Mutating a minibinder against a Desulfovermiculus acyl-CoA thioesterase

A phenylalanine on a loop marks this site on the acyl-CoA thioesterase from Desulfovermiculus. Beside it lie hydrophobic side chains from helices and a strand, with tyrosines and charged residues farther out. The binder is a helical protein of 94 residues. All structures and changes in binding here come from computational prediction, and none is measured at the bench.

Target sequence: MSKRLSINDFSVTLELPVQWGDMDAFQHVNNARFFRFFESARIHYFQALNLHDFFAGFRLSFILAKTGCTFIAPLTFPDTIQVGCRVVHTTASRIEQEYLLHSNKLDTVSALGTASLVAYDYKATTRAEFPAQVLETVRNHEGLEPEPRE

Starting binder: DDEEEEDEEEEEEEFMAFYAQFMKLIKALEKDGSLTKERVAEIIREFFEKNGMPPSDMDRYLARLEDVDIKDPLEFISFINQMVFFVWYEKKNQ

Structure prediction before any mutation:
């Protein structure tokens, strides 16, 4: 049985307003703005799991090594959106995220997104591994199996 | 297939090196004890100009910086990631 992905498949969601300034000359939210919505949901995800403190003093950092968006329905002002963020895969050095943007006005999915986060040592400016506690917290929240060491 | 995987790894390494170039500039500001939005904006202007980006793109990111809490590492890191990825992506599509 095939199931459509919906905002209800995301336990961590963020409500945001669509603002007049988000729209471009074609009277729809600019495509680039969707990545800002995903960015906000990503920040919220770490805060909601109480992982924010790991970033203090730049002890933890990451690089957004890849991101993408599938645009399904245009957004227009006014609207209120729900942006879900979840993790679907982890390794010692990588966290793979998915996003879903639901439009309350249209009552439907407006976009799907992805991101690959690579652990990064801010001070050394080089690749790193995510702290084990960060990975465990995420895996437990998402119901993911531990990955073999890389 | 192995050549495609090696190409993807090489492209990621190129991106990581590109990211590191920007971050070295930010770290230099931190050593001087002067990480402020004004000084970050100066680095962003230099970065966009060095990479041949249109002024309109630069202005949008400079405006965005005004809303970023650069003292919150998660917000600052997230902003930098989005900006550097944008510049990299646009250069690859020139």
């Amino acid at each position: 049985m095939s199931k459509r992905l919906s905002i209800n498949d995301f336990s961590v969601t963020l409500e945001l307003p669509v603002q007049w300034g988000d729209m471009d000359a074609f009277q729809h939210v600019n495509n680039a703005r969707f990545f800002r919505f995903f960015e906000s949901a990503r920040i919220h995800y770490f805060q909601a799991l109480n992982l924010h403190d790991f970033f203090a003093g730049f002890r933890l950092s990451f690089i957004l090594a890849k991101t993408g968006c599938t645009f399904i329905a245009p957004l227009t002002f006014p609207d209120t959106i729900q942006v879900g963020c979840r993790v679907v895969h982890t390794t010692a050095s990588r966290i793979e995220q998915e996003y879903l943007l639901h439009s309350n006005k249209l009552d439907t999915v407006s976009a799907l997104g992805t991101a690959s986060l690579v652990a990064y040592d801010y001070k050394a400016t080089t690749r790193a591994e995510f702290p084990a506690q960060v990975l465990e917290t995420v895996r437990n929240h998402e119901g993911l199996e531990p990955e073999p060491r890389e | 297939d192995d050549e495609e995987e090696e190409d993807e790894e090489e492209e990621e390494e190129e991106f990581m090196a590109f990211y590191a170039q920007f971050m070295k500039l930010i770290k230099a500001l931190e050593k001087d004890g002067s990480l402020t939005k004004e000084r970050v904006a100066e680095i962003i202007r230099e970065f966009f100009e060095k990479n041949g980006m249109p002024p309109s793109d630069m202005d949008r990111y400079l405006a965005r910086l005004e809303d970023v809490d650069i003292k919150d590492p998660l917000e600052f890191i997230s902003f930098i990631n989005q900006m550097v990825f944008f510049v990299w992506y646009e250069k690859k599509n020139q």

At the start, the binder's fourth helix lays Pro73, Phe76 and Ile77 against that phenylalanine, target Phe58, while binder Asn81 hydrogen bonds to the backbone of target Phe62 and Leu64. The first helix runs across target Ile63, Tyr120 and Tyr122.

Design 1 gives the starting binder tyrosine in place of Phe15, leucine in place of Ser78 and methionine in place of Phe85. Predicted affinity falls sharply. Before the change, Phe15 in the first helix rests on target Ile63 and Ala65, while in the fourth helix Ser78 meets target Glu39 and Ile43, and Phe85 meets target Thr67. The mutant cannot be placed reliably on the target, so there are no new contacts to read and no single mutation to blame.

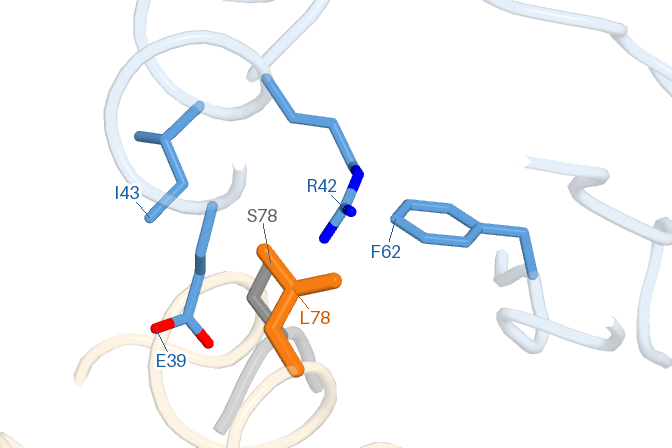
Leucine in place of binder Ser78 near target Glu39 and Ile43, with the old side chain gray, the new one orange and target residues blue. In every panel, a dashed line is a polar contact in that particular model; some don't hold up in repeat predictions, and the text doesn't count them.

Design 2 has glutamine in place of both Glu12 and Leu74, and phenylalanine in place of Gln82. It comes out far behind the start in the prediction, with no trustworthy bound arrangement. Glu12 normally forms salt bridges with target Arg94 and Arg127, Leu74 nestles among target Ile43, Phe46, His52, Phe55 and Phe62, and Gln82 only grazes the surface. Removing a paired charge and putting an amide into a hydrophobic patch are both plausible costs.

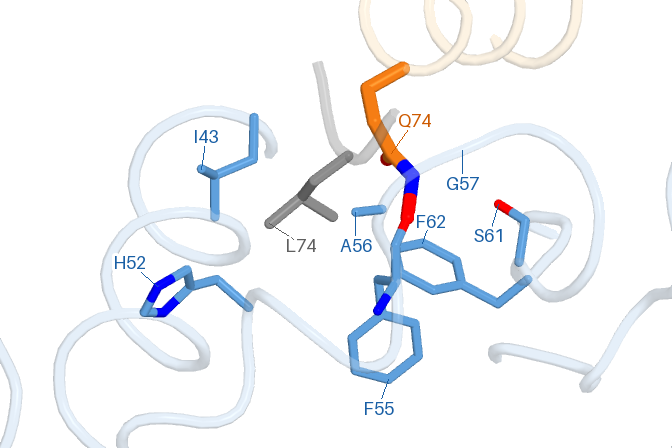
Glutamine in place of binder Leu74, among target Ile43, His52, Phe55 and Phe62.

Design 3 carries alanine in place of Lys27, arginine in place of Glu30 and phenylalanine in place of Leu74. It is predicted to bind much more weakly than the start, and its position is uncertain. In the original first helix, Lys27 hydrogen bonds to the backbone of target Lys123, and Glu30 to target Tyr122. The mutations alter both of these side chains and add bulk at position 74, so the causes cannot be separated.

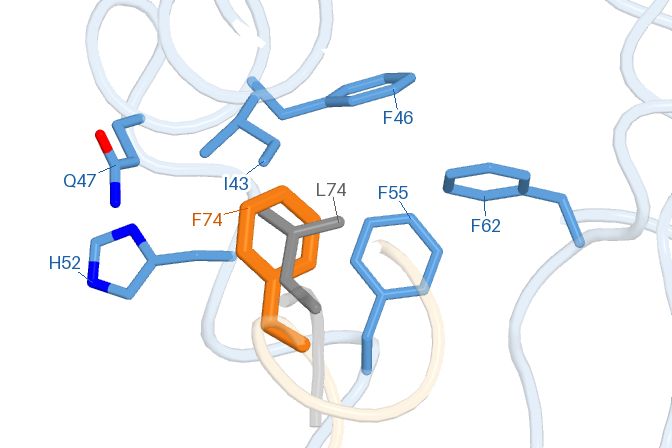
Phenylalanine in place of binder Leu74, beside target Ile43, Phe46 and Phe55.

Design 4 puts glutamate in place of Lys27, and predicted affinity drops far below that of the start. Glutamate still touches target Lys123 but loses the hydrogen bond to its backbone and the contact with target Thr125. A carboxylate cannot donate a hydrogen bond as lysine does, which may explain the loss. Binder Pro73 also leaves target Phe58, and a new salt bridge from binder Glu8 to target Lys66 does not compensate.

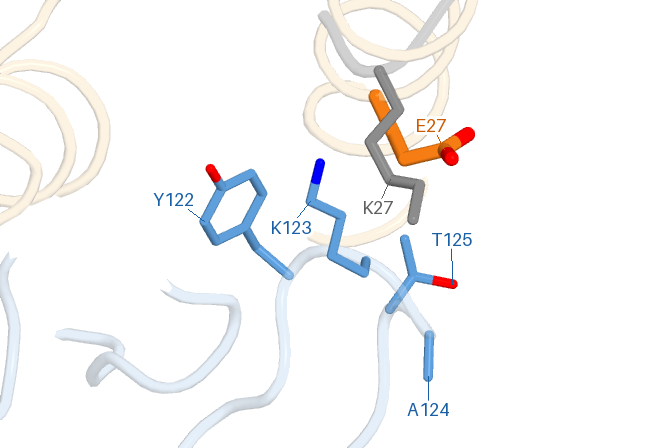
Glutamate in place of binder Lys27, by target Tyr122, Lys123 and Thr125.

Design 5 combines leucine in place of Phe15, aspartate in place of Glu30 and methionine in place of Arg64. The prediction puts it behind the start. Leu15 keeps target Ala65 but loses Ile63, and the shorter Asp30 no longer reaches target Tyr122. In the third helix, Met64 gives up arginine's salt bridge with target Glu39 and touches target Ala32. New hydrogen bonds from binder Tyr19 and Asn81 appear not to offset these losses.

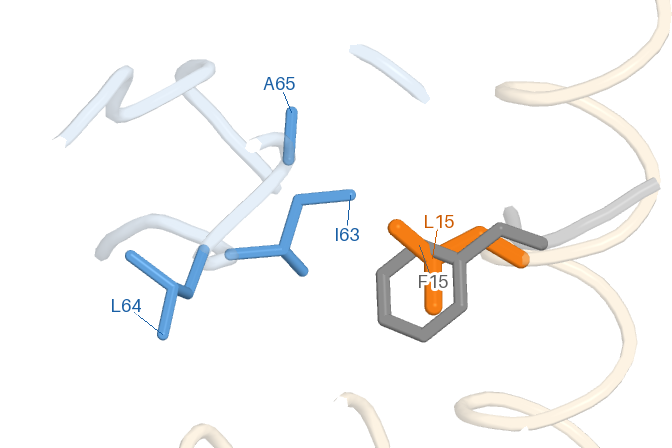
Leucine in place of binder Phe15, over target Ile63, Leu64 and Ala65.

Design 6 introduces arginine in place of both Glu12 and Asp72, and glutamine in place of Glu30. Predicted binding is far weaker than for the start, and no dependable complex emerges. Arg12 would face target Arg94 and Arg127, turning attraction into repulsion. That is a likely contributor, though it is not isolated from the other mutations. Asp72, in a binder loop, originally only brushes target His52.

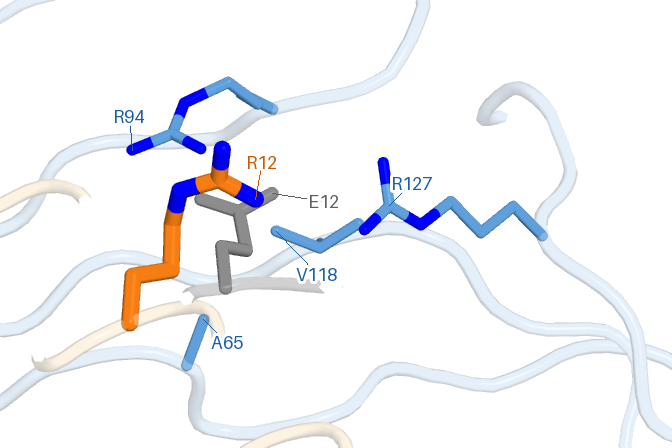
Arginine in place of binder Glu12, near target Arg94 and Arg127.

Design 7 has only phenylalanine in place of Leu74. It finishes far behind the start in the prediction and lacks a reliable placement. This mutation is therefore damaging without its companions from design 3. The patch around target Ile43, Phe46 and Phe55 seems to need a particular shape as well as a nonpolar side chain.

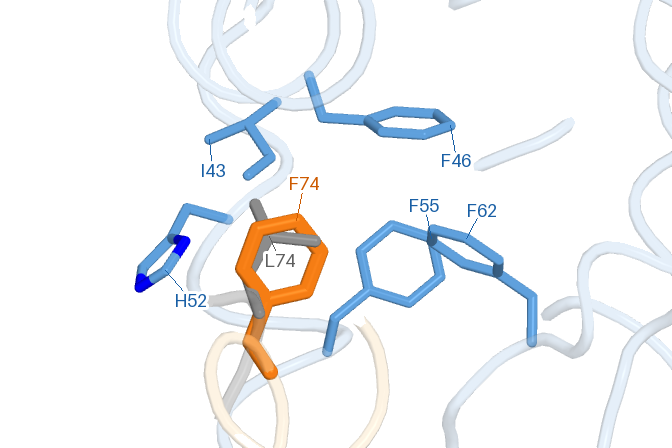
Phenylalanine in place of binder Leu74, with target Phe46, His52, Phe55 and Phe62.

Design 8 uses aspartate in place of both Glu12 and Glu13, and tyrosine in place of Lys24. Predicted affinity falls steeply from the start, leaving the bound geometry unresolved. Glu13 originally shares target Arg127 with Glu12, while Lys24 has no lasting partner. Aspartate keeps the charge but is one carbon shorter, so reach may matter, although the tyrosine could also be responsible.

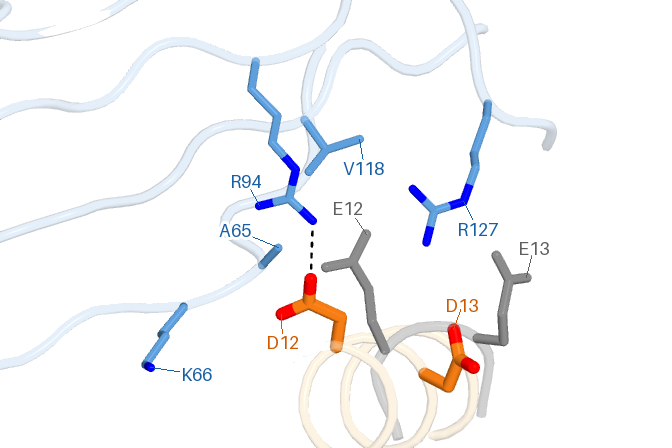
Aspartate in place of binder Glu12 and Glu13, near target Arg94 and Arg127.

Design 9 has only isoleucine in place of Phe15. It is predicted to bind much more tightly than the start and becomes the best design so far. Ile15 keeps target Ala65 and loses Ile63, as leucine does in design 5, so its own contacts do not explain the gain. Elsewhere, binder Glu8 pairs with target Lys66, binder Tyr19 hydrogen bonds to target Ser61, and the backbone of binder Lys27 bonds to target Tyr122, while some packing is lost. The smaller, branched side chain may let the first helix settle differently. Ile15 is carried forward.

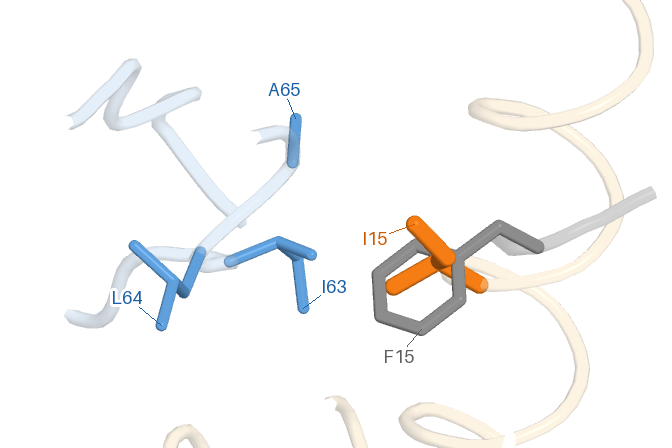
Isoleucine in place of binder Phe15, over target Ile63, Leu64 and Ala65.

Design 10 adds phenylalanine in place of Leu74 to design 9, and predicted affinity falls a long way. The ring touches target Ile43, Phe46, His52 and Phe55, just as leucine does here, while binder Phe85 loses target Lys66. These contacts say little about so large a drop. A rigid ring may simply fit the same neighbors less well.

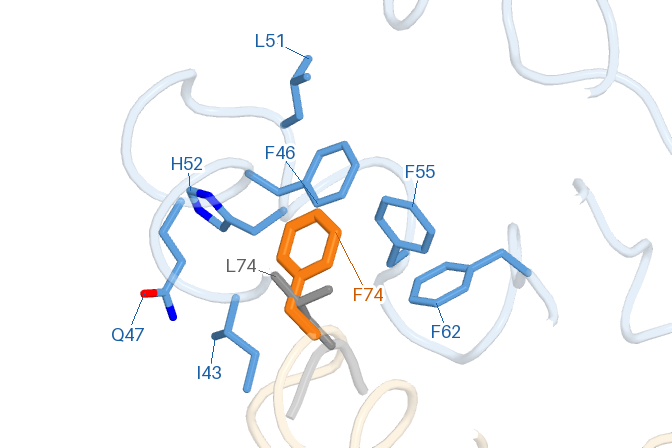
Phenylalanine in place of binder Leu74, among target Ile43, Phe46, His52 and Phe55.

Design 11 takes phenylalanine in place of Tyr19, asparagine in place of Lys24 and leucine in place of Phe85. It is predicted to bind more weakly than design 9. Phe19 still lies on target Ile63 and Tyr120 but has no hydroxyl to bond with target Ser61. Asn24 skims target Thr125, and Leu85 keeps target Leu64 and Thr67 while losing Lys66. The missing hydrogen bond is one reasonable suspect, but binder Ile15 also slips off target Ala65.

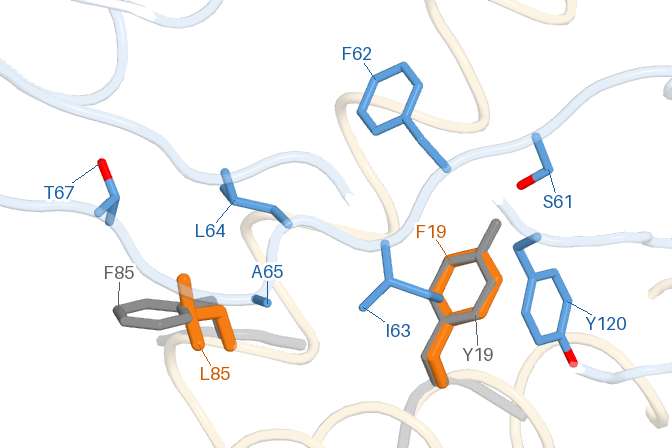
Phenylalanine in place of binder Tyr19 and leucine in place of Phe85, along target Ser61, Ile63, Leu64 and Thr67.

Design 12 brings glycine in place of Met16, methionine in place of Ser78 and histidine in place of Phe85. Predicted affinity rises over design 9, making this the best design so far. Met78 keeps serine's contacts with target Glu39 and Ile43 and extends to Arg42, Phe46 and Phe62, as a long, flexible, nonpolar side chain can. His85 leaves target Thr67 but hydrogen bonds to the backbone of target Leu64. Gly16 surrenders most of methionine's packing against target Ile63, Tyr120 and Arg127, and binder Glu12 and Glu13 lose their salt bridges to that arginine. Gains on the fourth helix may outweigh losses on the first, but no mutation is tested alone. All three are carried forward.

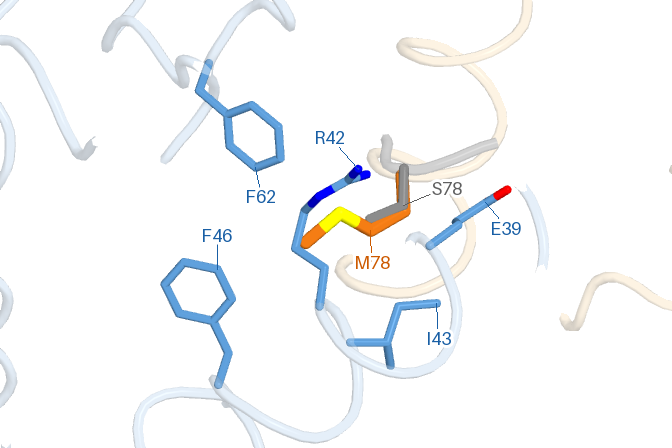
Methionine in place of binder Ser78, with target Glu39, Arg42, Ile43, Phe46 and Phe62.

Design 13 sets glycine in place of Pro73 and comes out far behind design 12 in the prediction. The proline ring lies against target Phe55, Ala56 and Phe58, whereas glycine hardly reaches Phe55. Binder Ala20 and Lys24 also lose contacts around target Tyr122 to Thr125. Glycine removes a nonpolar surface and probably loosens this end of the fourth helix.

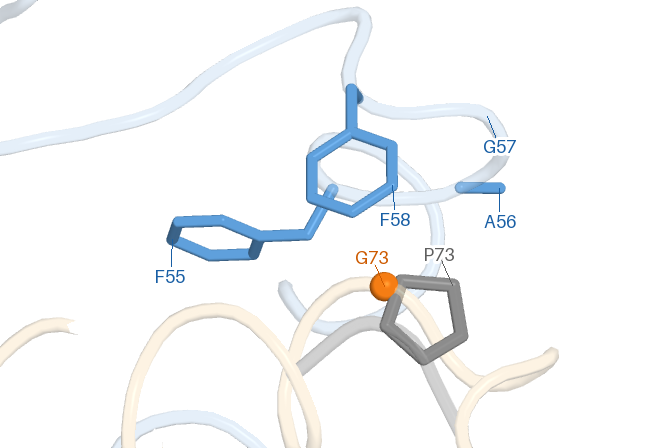
Glycine in place of binder Pro73, next to target Phe55, Ala56 and Phe58.

Design 14 puts phenylalanine in place of Leu74 in design 12. The result is predicted to bind far more weakly. The ring keeps target Ile43, Phe46 and Phe55 and adds Gln47 and His52, and new salt bridges form elsewhere. Yet binder Ala20 loses target Thr125, and binder Lys24 loses its packing against target Tyr122 and Lys123. The extra bulk may shift the whole binder, so touching more residues need not mean fitting better.

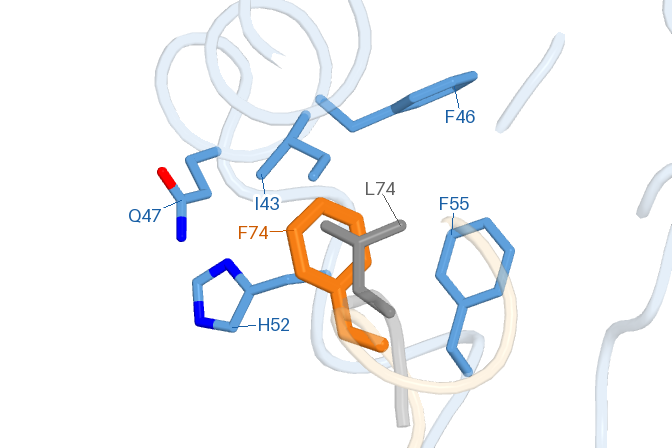
Phenylalanine in place of binder Leu74, with target Ile43, Phe46, Gln47 and His52.

Design 15 has proline in place of Arg64, and predicted affinity falls far below that of design 12. Proline still touches target Arg36 and removes a close approach of positive charges there, but it forfeits the salt bridge with target Glu39. It may also distort the third helix, since it lacks a backbone amide hydrogen. Farther away, binder Ile26 leaves target Phe58 and binder Lys27 loses its hydrogen bond to the backbone of target Gly57.

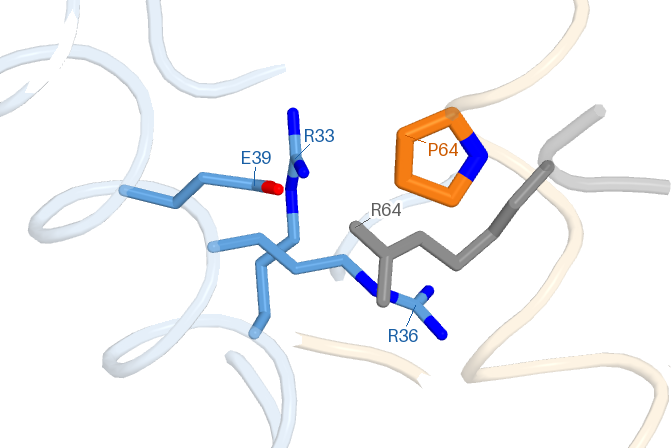
Proline in place of binder Arg64, near target Arg33, Arg36 and Glu39.

Design 12 is the best overall and is predicted to bind much more tightly than the start. It has isoleucine in place of Phe15, glycine in place of Met16, methionine in place of Ser78 and histidine in place of Phe85.

Final binder: DDEEEEDEEEEEEEIGAFYAQFMKLIKALEKDGSLTKERVAEIIREFFEKNGMPPSDMDRYLARLEDVDIKDPLEFIMFINQMVHFVWYEKKNQ

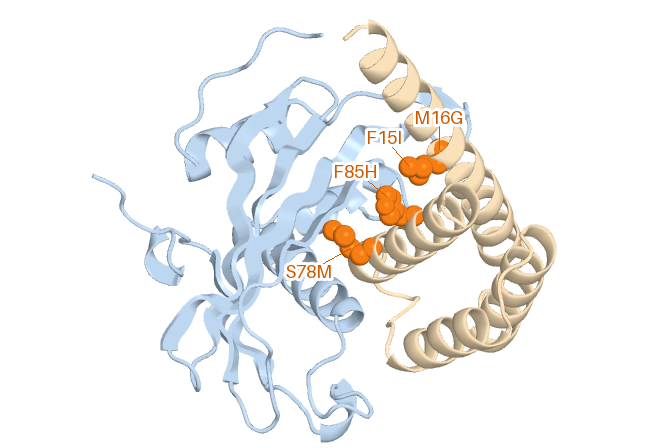
The final complex, with the target pale blue, the binder pale orange and side chains that differ from the start as orange spheres.

The predictions favor a binder whose fourth helix fits the target's hydrophobic surface closely. Binder Pro73, Phe76 and Ile77 gather around target Phe58, and leucine at 74 meets target Ile43, Phe46 and Phe55. The best design adds a long nonpolar side chain at 78 and bonds to the target strand's backbone through Asn81 and His85, though Met78 and His85 are supported only as a set with Gly16.

On the first helix, the clearest predicted gain is isoleucine at 15, over target Ile63 and Ala65. The favored designs also keep lysine at 27 to bond with target loop backbone and, on less direct evidence, glutamate at 12 for target Arg94 and tyrosine at 19 for target Ser61. Arginine at 64 links the third helix to target Glu39. The predictions argue most clearly against phenylalanine at 74, glycine at 73, proline at 64 and glutamate at 27.